# Designing a minibinder for NusG

A proline flanked by two arginines marks this site on the transcription antitermination factor NusG from Dinghuibacter. All structures and binding effects here come from computation, not from experiment.

The target sequence, possibly a single domain: MNLIQGSGGAWYALYTRPRSEKKAAATLSARGITVYCPIQKVRKRWHDRYKIVEEPVFRSYVFVRIRPEERSAVLSDNNIITFVLHCGKPAVIQDREMEGVRTFLETYQDWELRVETNDRVRIDEGPFADYTGIIVRKTKKKASIRLELLNAYLVAEFNDTQYSKV

The starting 75-residue minibinder: MKKEIKEILKVAEKVESSKSNGIQQLEFELENGTEFTFLFAKSSGKAFVDIDIDGEYFPFEIEIKEFIEILKKLQ

Folding the sequences together gives this model.
Amino acid sequence: MNLIQGSGGAWYALYTRPRSEKKAAATLSARGITVYCPIQKVRKRWHDRYKIVEEPVFRSYVFVRIRPEERSAVLSDNNIITFVLHCGKPAVIQDREMEGVRTFLETYQDWELRVETNDRVRIDEGPFADYTGIIVRKTKKKASIRLELLNAYLVAEFNDTQYSKV
Amino acid sequence: MKKEIKEILKVAEKVESSKSNGIQQLEFELENGTEFTFLFAKSSGKAFVDIDIDGEYFPFEIEIKEFIEILKKLQ
Repeated sequence: MNLIQGSGGAWYALYTRPRSEKKAAATLSARGITVYCPIQKVRKRWHDRYKIVEEPVFRSYVFVRIRPEERSAVLSDNNIITFVLHCGKPAVIQDREMEGVRTFLETYQDWELRVETNDRVRIDEGPFADYTGIIVRKTKKKASIRLELLNAYLVAEFNDTQYSKV
Repeated sequence: MKKEIKEILKVAEKVESSKSNGIQQLEFELENGTEFTFLFAKSSGKAFVDIDIDGEYFPFEIEIKEFIEILKKLQ
């Protein structure tokens, strides 16, 4: 799908206070701001057992699509620290990068998702998957997409026990 | 522990002395699973911190200058 995006604003990443991503998404959305804060279910150890919790895929970040005049309204939210910056200015995220993230998360929604800033993972096997305007590297059990703004990779990893299903 | 405190102090001082209004993020996990998240924001002069101990969250914020003084005492 090819959207006309230049007339109504641009995508930005916001730093939130730790553990405030969902709250920020809710308060910004209630003010009519377009917000993207994807959530995943994670099995997390709690004392001597596990809990299923819903956590943001991008810890300490939310994404917004705003016009320049809306920047001050975003910064007035108590859950927001500031914009992610590039060369001292709020960094604009290309529409194709955001759409690539959305498509990637939808495609791998049942896989384990994480954001990696370490260059330890080299995903150079398998066919080059074409997710609109992005470069994706894929193996049998891993896929990743480059997030230039965050200088990181969004990585999906498949749990082998799901393959043994009948 | 002293190694982690030294690194936190290094990043805090870098942000405090910086000319730009950037953010520096520092995350690490101890062997027992305790996770630390630090967001040092020059623009506000604050460090935003979370400590996750076995699924219990302890968030706080503190002025970067004050945090640096505390970290120096803990070295």

The binder's strands face the target's Arg17, Pro18, Arg19 and nearby residues. Each mutant is made from, and compared with, the best design so far, called the template.

## 1. A41G+D54E+Y57W

Does A41G+D54E+Y57W weaken or strengthen the binder's grip? It is predicted to weaken it. In the template, Ala41 and Asp54 only graze the target, while Tyr57 lies against and hydrogen-bonds to target Arg19. The mutant has no reliable pose. Losing the tyrosine hydroxyl may matter, but no change is isolated.

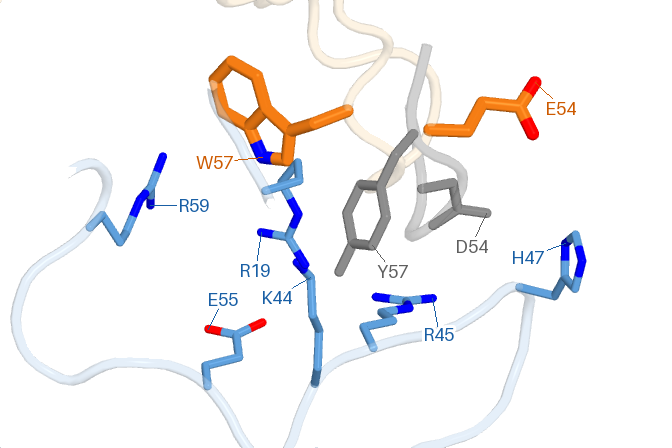
D54E and Y57W, overlaid on the earlier pose near target Arg19, Arg45 and His47, with old side chains gray, new ones orange and target residues blue. Throughout, dashed lines are the polar contacts of just the one model drawn; a bond that most other predictions lack is treated as absent in the text.

## 2. Q25K

Is complex formation favoured or disfavoured by Q25K? It is favoured in the prediction. On the binder's first strand, Gln25 only brushes target Tyr61, whereas Lys25 hydrogen-bonds to the backbone of target Arg59, probably by reaching its carbonyl. Binder Leu39 also gains contact with target Tyr15. This mutant becomes the template.

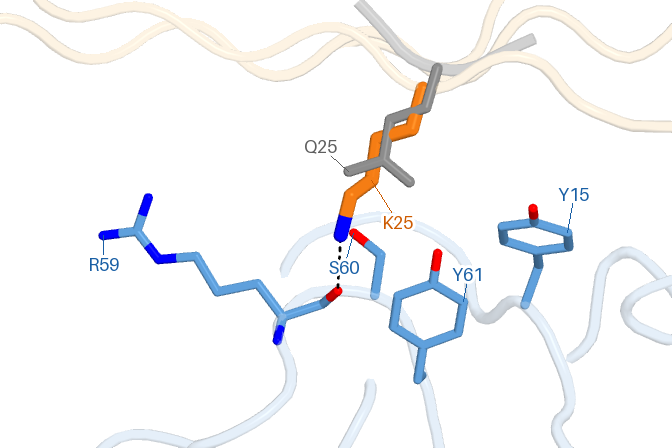
Q25K with target Tyr15, Arg59, Ser60 and Tyr61.

## 3. F48W+D50E+E61D

Does F48W+D50E+E61D improve or worsen binding? It greatly worsens predicted binding. In the template, Phe48 covers the target's Arg17, Pro18 and Ile81, while Asp50 and Glu61 form salt bridges with target Arg19 and Arg17, respectively. The mutant cannot be placed with confidence. Its charges are unchanged, so altered size and reach are plausible causes.

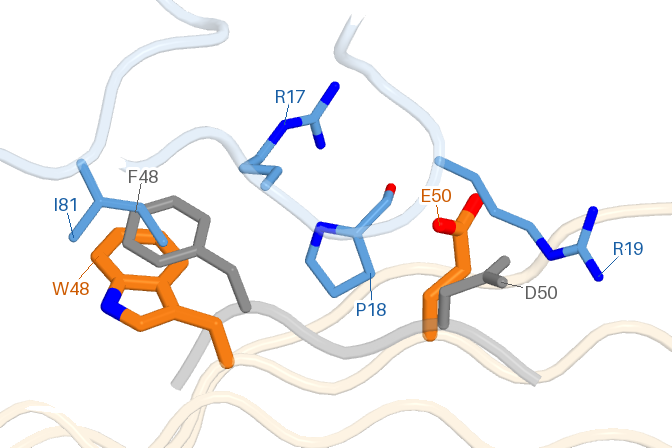
F48W and D50E with target Arg17, Pro18, Arg19 and Ile81.

## 4. K25E+Y57F

After K25E+Y57F, does the binder attach better than before? No, it is expected to attach far less well, and its pose is uncertain. Glutamate cannot donate the hydrogen bond that Lys25 gives the target backbone, and phenylalanine removes the hydroxyl from Tyr57, beside target Arg19. Either change could contribute.

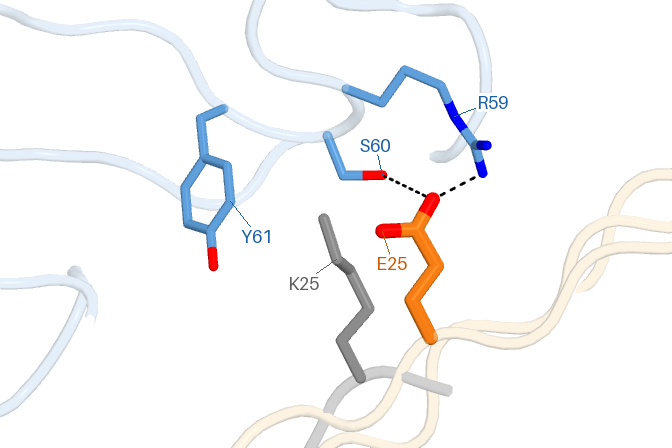
K25E with target Arg59, Ser60 and Tyr61.

## 5. T37N

Does T37N loosen or tighten the grip? The modelled grip loosens. Thr37, on the binder's second strand, hardly meets target Ser60. Asn37 hydrogen-bonds to target Arg59, and binder Asp54 gains contact with target His47, but binder Leu39 loses the target's Pro18 and Ser60. The new contacts apparently do not repay that lost packing.

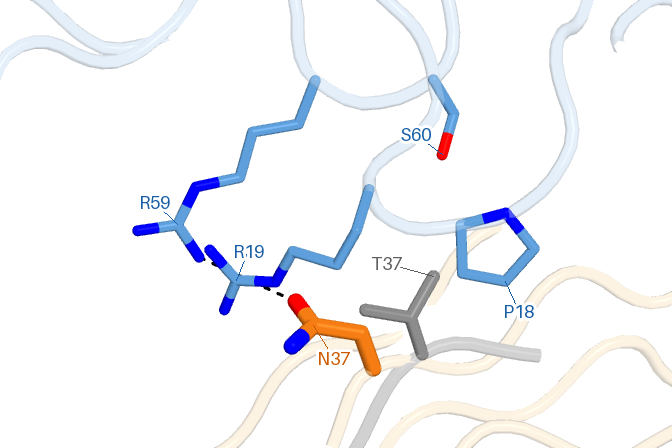
T37N with target Pro18, Arg19, Arg59 and Ser60.

## 6. E61S

Does E61S favour or disfavour the complex? The prediction strongly disfavours it. Glu61, on the binder's fourth strand, forms a salt bridge with target Arg17. Short, neutral serine cannot replace it, and no dependable pose remains, suggesting that this charge pair anchors the binder.

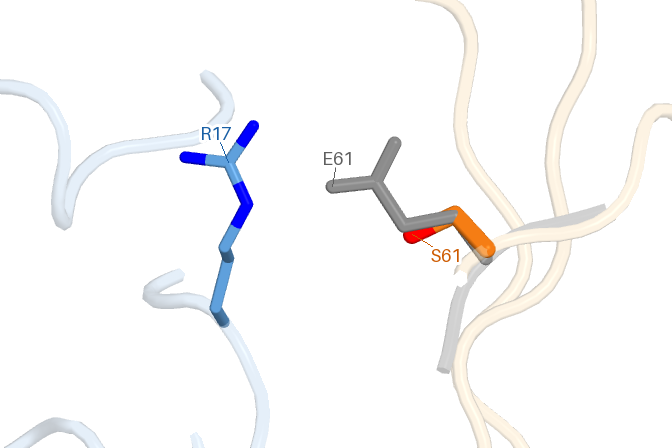
E61S, overlaid on the earlier pose, with target Arg17.

## 7. K25R+T37I

Is binding improved or worsened by K25R+T37I? Computed binding worsens. The template's Lys25 bonds to the backbone of target Arg59, and its Thr37 skims target Ser60. Arginine keeps the charge with a broader tip, and isoleucine adds branched bulk. With no trustworthy pose, contacts cannot show which matters.

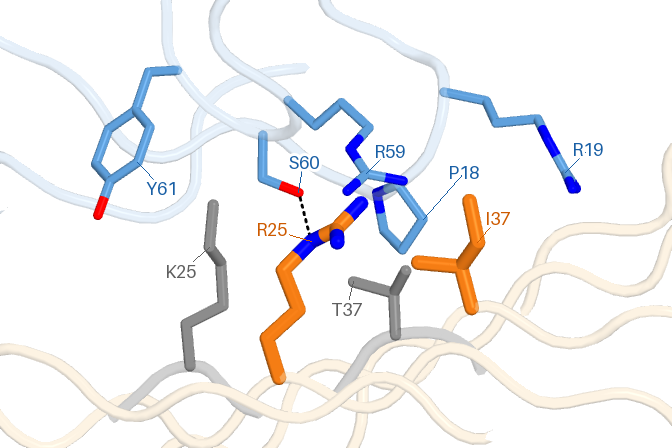
K25R and T37I with target Pro18, Arg59, Ser60 and Tyr61.

## 8. E61Y

Does the binder attach better with E61Y? No, predicted attachment is much poorer. The salt bridge to target Arg17 is given up, and the pose is unresolved. Since both small serine and large tyrosine fare badly here, the missing negative charge is the likely cause.

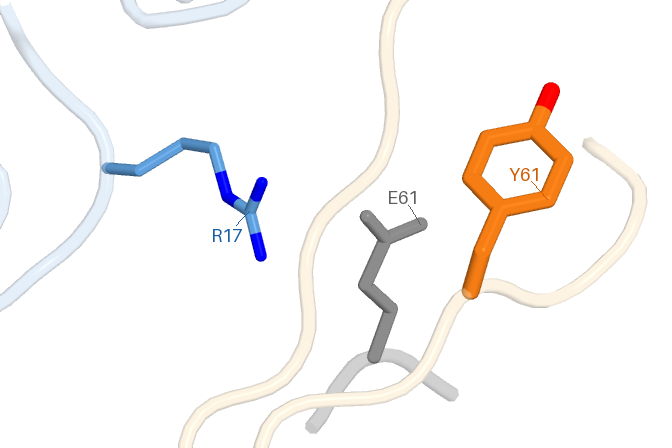
E61Y with target Arg17.

## 9. L39F

Is the grip weaker or stronger with L39F? It is predicted to be much weaker. Leu39, on the binder's second strand, nestles among the target's Tyr15, Pro18, Ser60 and Ile81. Phenylalanine is also hydrophobic but yields no convincing pose, probably because its larger, rigid ring does not fit.

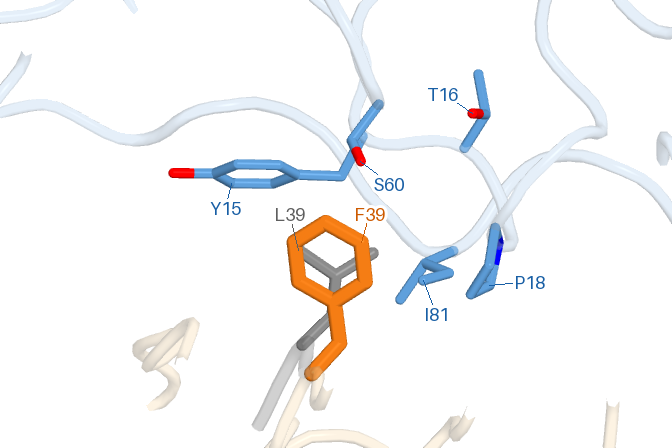
L39F with target Tyr15, Pro18, Ser60 and Ile81.

## 10. E27P+D54M+E61D

Is complex formation helped or hindered by E27P+D54M+E61D? It is hindered in the model. The binder shifts, and Pro27 loses the glutamate's faint contact with target Arg59. Met54, unlike the loosely touching aspartate, lies against the target's Trp46, Arg49, Tyr50 and Lys51, while binder Glu31 and Asn32 engage target Arg45 and His47. Asp61 keeps the salt bridge to target Arg17, but binder Leu39 leaves target Tyr15 and Ser60. Again, gains at the edge seem not to offset lost central packing.

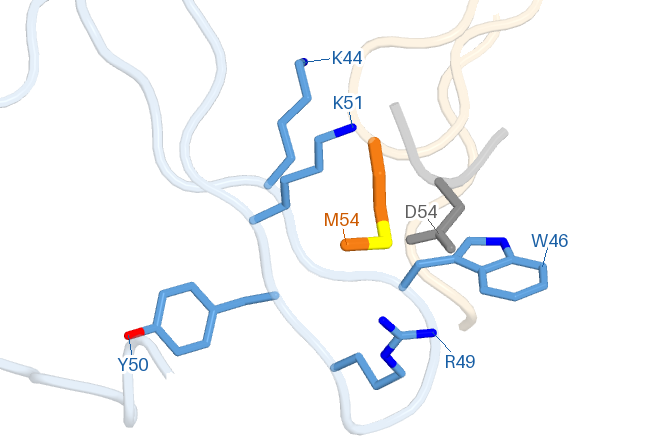
D54M, with the old binder overlaid on the new pose, near target Trp46, Arg49, Tyr50 and Lys51.

## 11. E35R+D54N+E61D

Does E35R+D54N+E61D improve or worsen binding to the target? It is predicted to worsen it greatly, leaving no credible pose. The template's Glu35 forms a salt bridge with target Arg59, so arginine there may bring repulsion. However, the mutant also neutralises the peripheral Asp54 and shortens the partner of target Arg17, so the cause is not isolated.

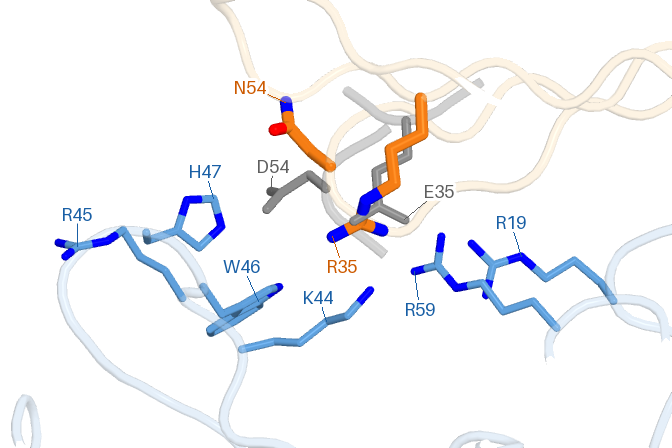
E35R and D54N, overlaid on the earlier pose, with target Arg45, Trp46 and Arg59.

## 12. T37L+S43K+F48Y

After T37L+S43K+F48Y, does the binder attach better? Yes, it is expected to attach far better. Where Thr37 only skims target Ser60, Leu37 rests on target Pro18, whose nonpolar ring suits it. Tyr48 keeps the phenylalanine's contacts, and binder Lys25 gains a hydrogen bond to target Ser60. Neither serine nor lysine at binder position 43 holds a lasting contact. The added packing is a plausible cause, though untested alone. All three changes enter the template.

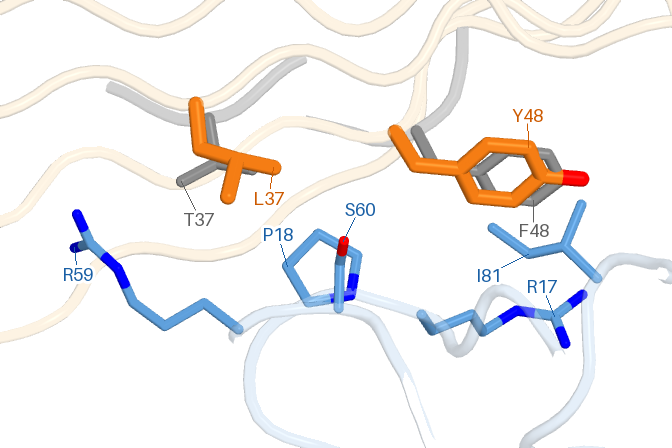
T37L and F48Y with target Arg17, Pro18, Ser60 and Ile81.

## 13. E16L+I23V

Does E16L+I23V weaken or strengthen the grip? It strengthens the computed grip. Position 16, in the binder's helix, makes no persistent target contact before or after. Val23 keeps the isoleucine's contact with target Tyr15 but loses target Thr82, while binder Lys25 settles against target Tyr61. The smaller side chain may allow closer seating, but the contacts do not settle the cause. Both changes join the template.

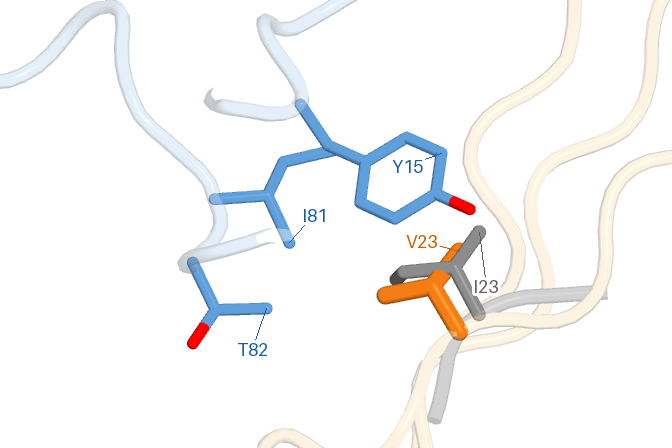
I23V with target Tyr15, Ile81 and Thr82.

## 14. L39I+K43R+D52S

Is the complex favoured or disfavoured by L39I+K43R+D52S? It is heavily disfavoured in the prediction, and its pose is doubtful. The template's Lys43 has no stable partner, but its Leu39 sits against target Tyr15, Pro18 and Ser60, and its Asp52 bridges to target Arg19 and Lys44. Reshaping the leucine and removing the acid are the likelier causes.

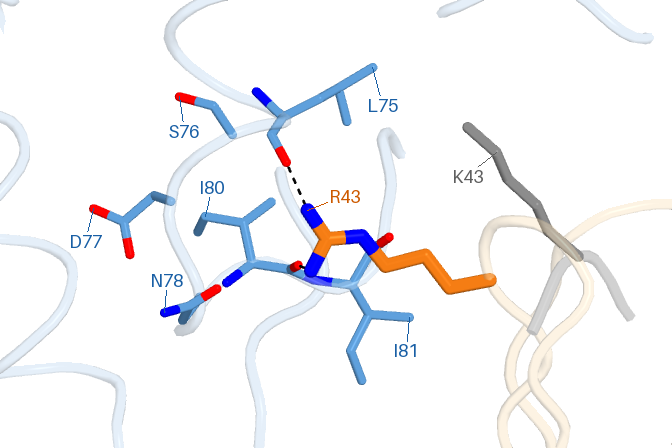
K43R with target Leu75, Ser76, Asp77, Asn78 and Ile81.

## 15. G22Y

Does G22Y improve or worsen binding? It worsens modelled binding. Gly22, in a binder loop, lightly touches target Leu85, whereas Tyr22 finds no consistent partner. The contacts explain little; the loop may need glycine's flexibility.

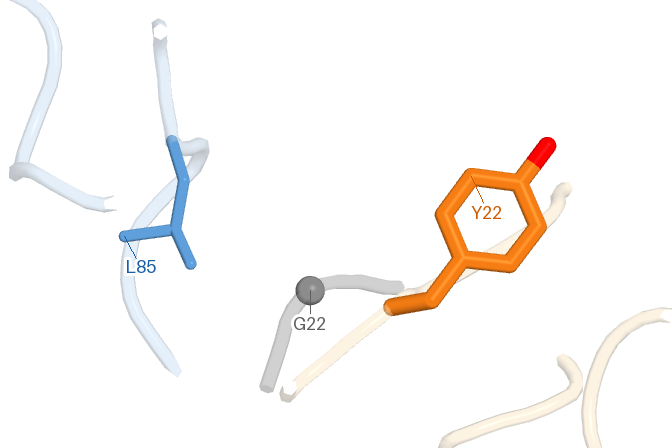
G22Y with target Leu85.

## 16. K43N

With K43N, does the binder attach better than before? No, it is predicted to attach about as before. Lys43 makes no lasting contact from its binder loop, and Asn43 only grazes target Ile81 and Thr82, so the positive charge seems dispensable. The template keeps lysine.

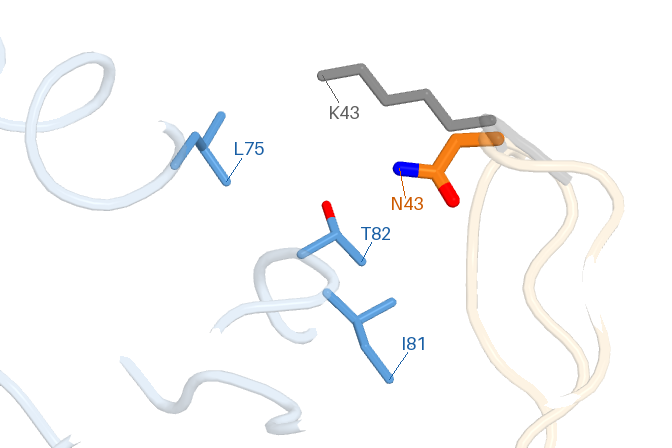
K43N with target Leu75, Ile81 and Thr82.

## What this target wants

The best design is mutant 13, carrying E16L+I23V+Q25K+T37L+S43K+F48Y. It has a confidently modelled interface and is predicted to bind far better than the start.

Its sequence: MKKEIKEILKVAEKVLSSKSNGVQKLEFELENGTEFLFLFAKKSGKAYVDIDIDGEYFPFEIEIKEFIEILKKLQ

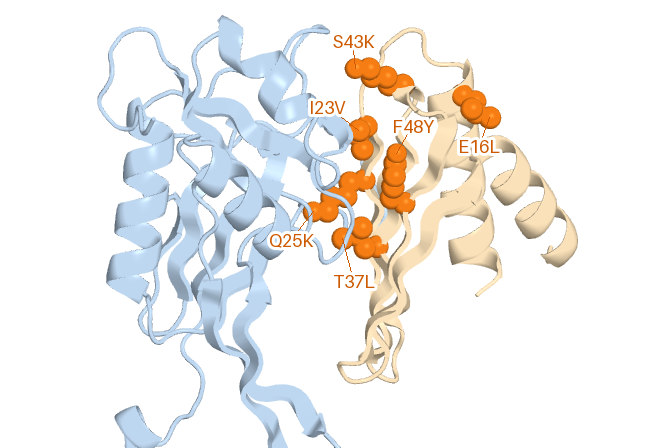
The final complex, with the target pale blue, the binder pale orange and side chains that differ from the start as orange spheres.

The predictions favour a closely fitted hydrophobic centre: binder Leu37, Leu39 and Tyr48 around target Pro18, with Val23 and Leu39 against target Tyr15. Beside it, they favour lysine at binder position 25, bonding to target Ser60 and the Arg59 backbone, and they retain binder Tyr57 against target Arg19.

They also favour acids facing the target's positive charges: Glu61 for Arg17, Asp50 for Arg19, Asp52 for Arg19 and Lys44, and Glu35 for Arg59. Only Glu61 is tested by itself.

They argue against a neutral residue at binder position 61, phenylalanine at 39, asparagine at 37 and tyrosine at 22, and against new peripheral contacts that come at the expense of Leu39's packing.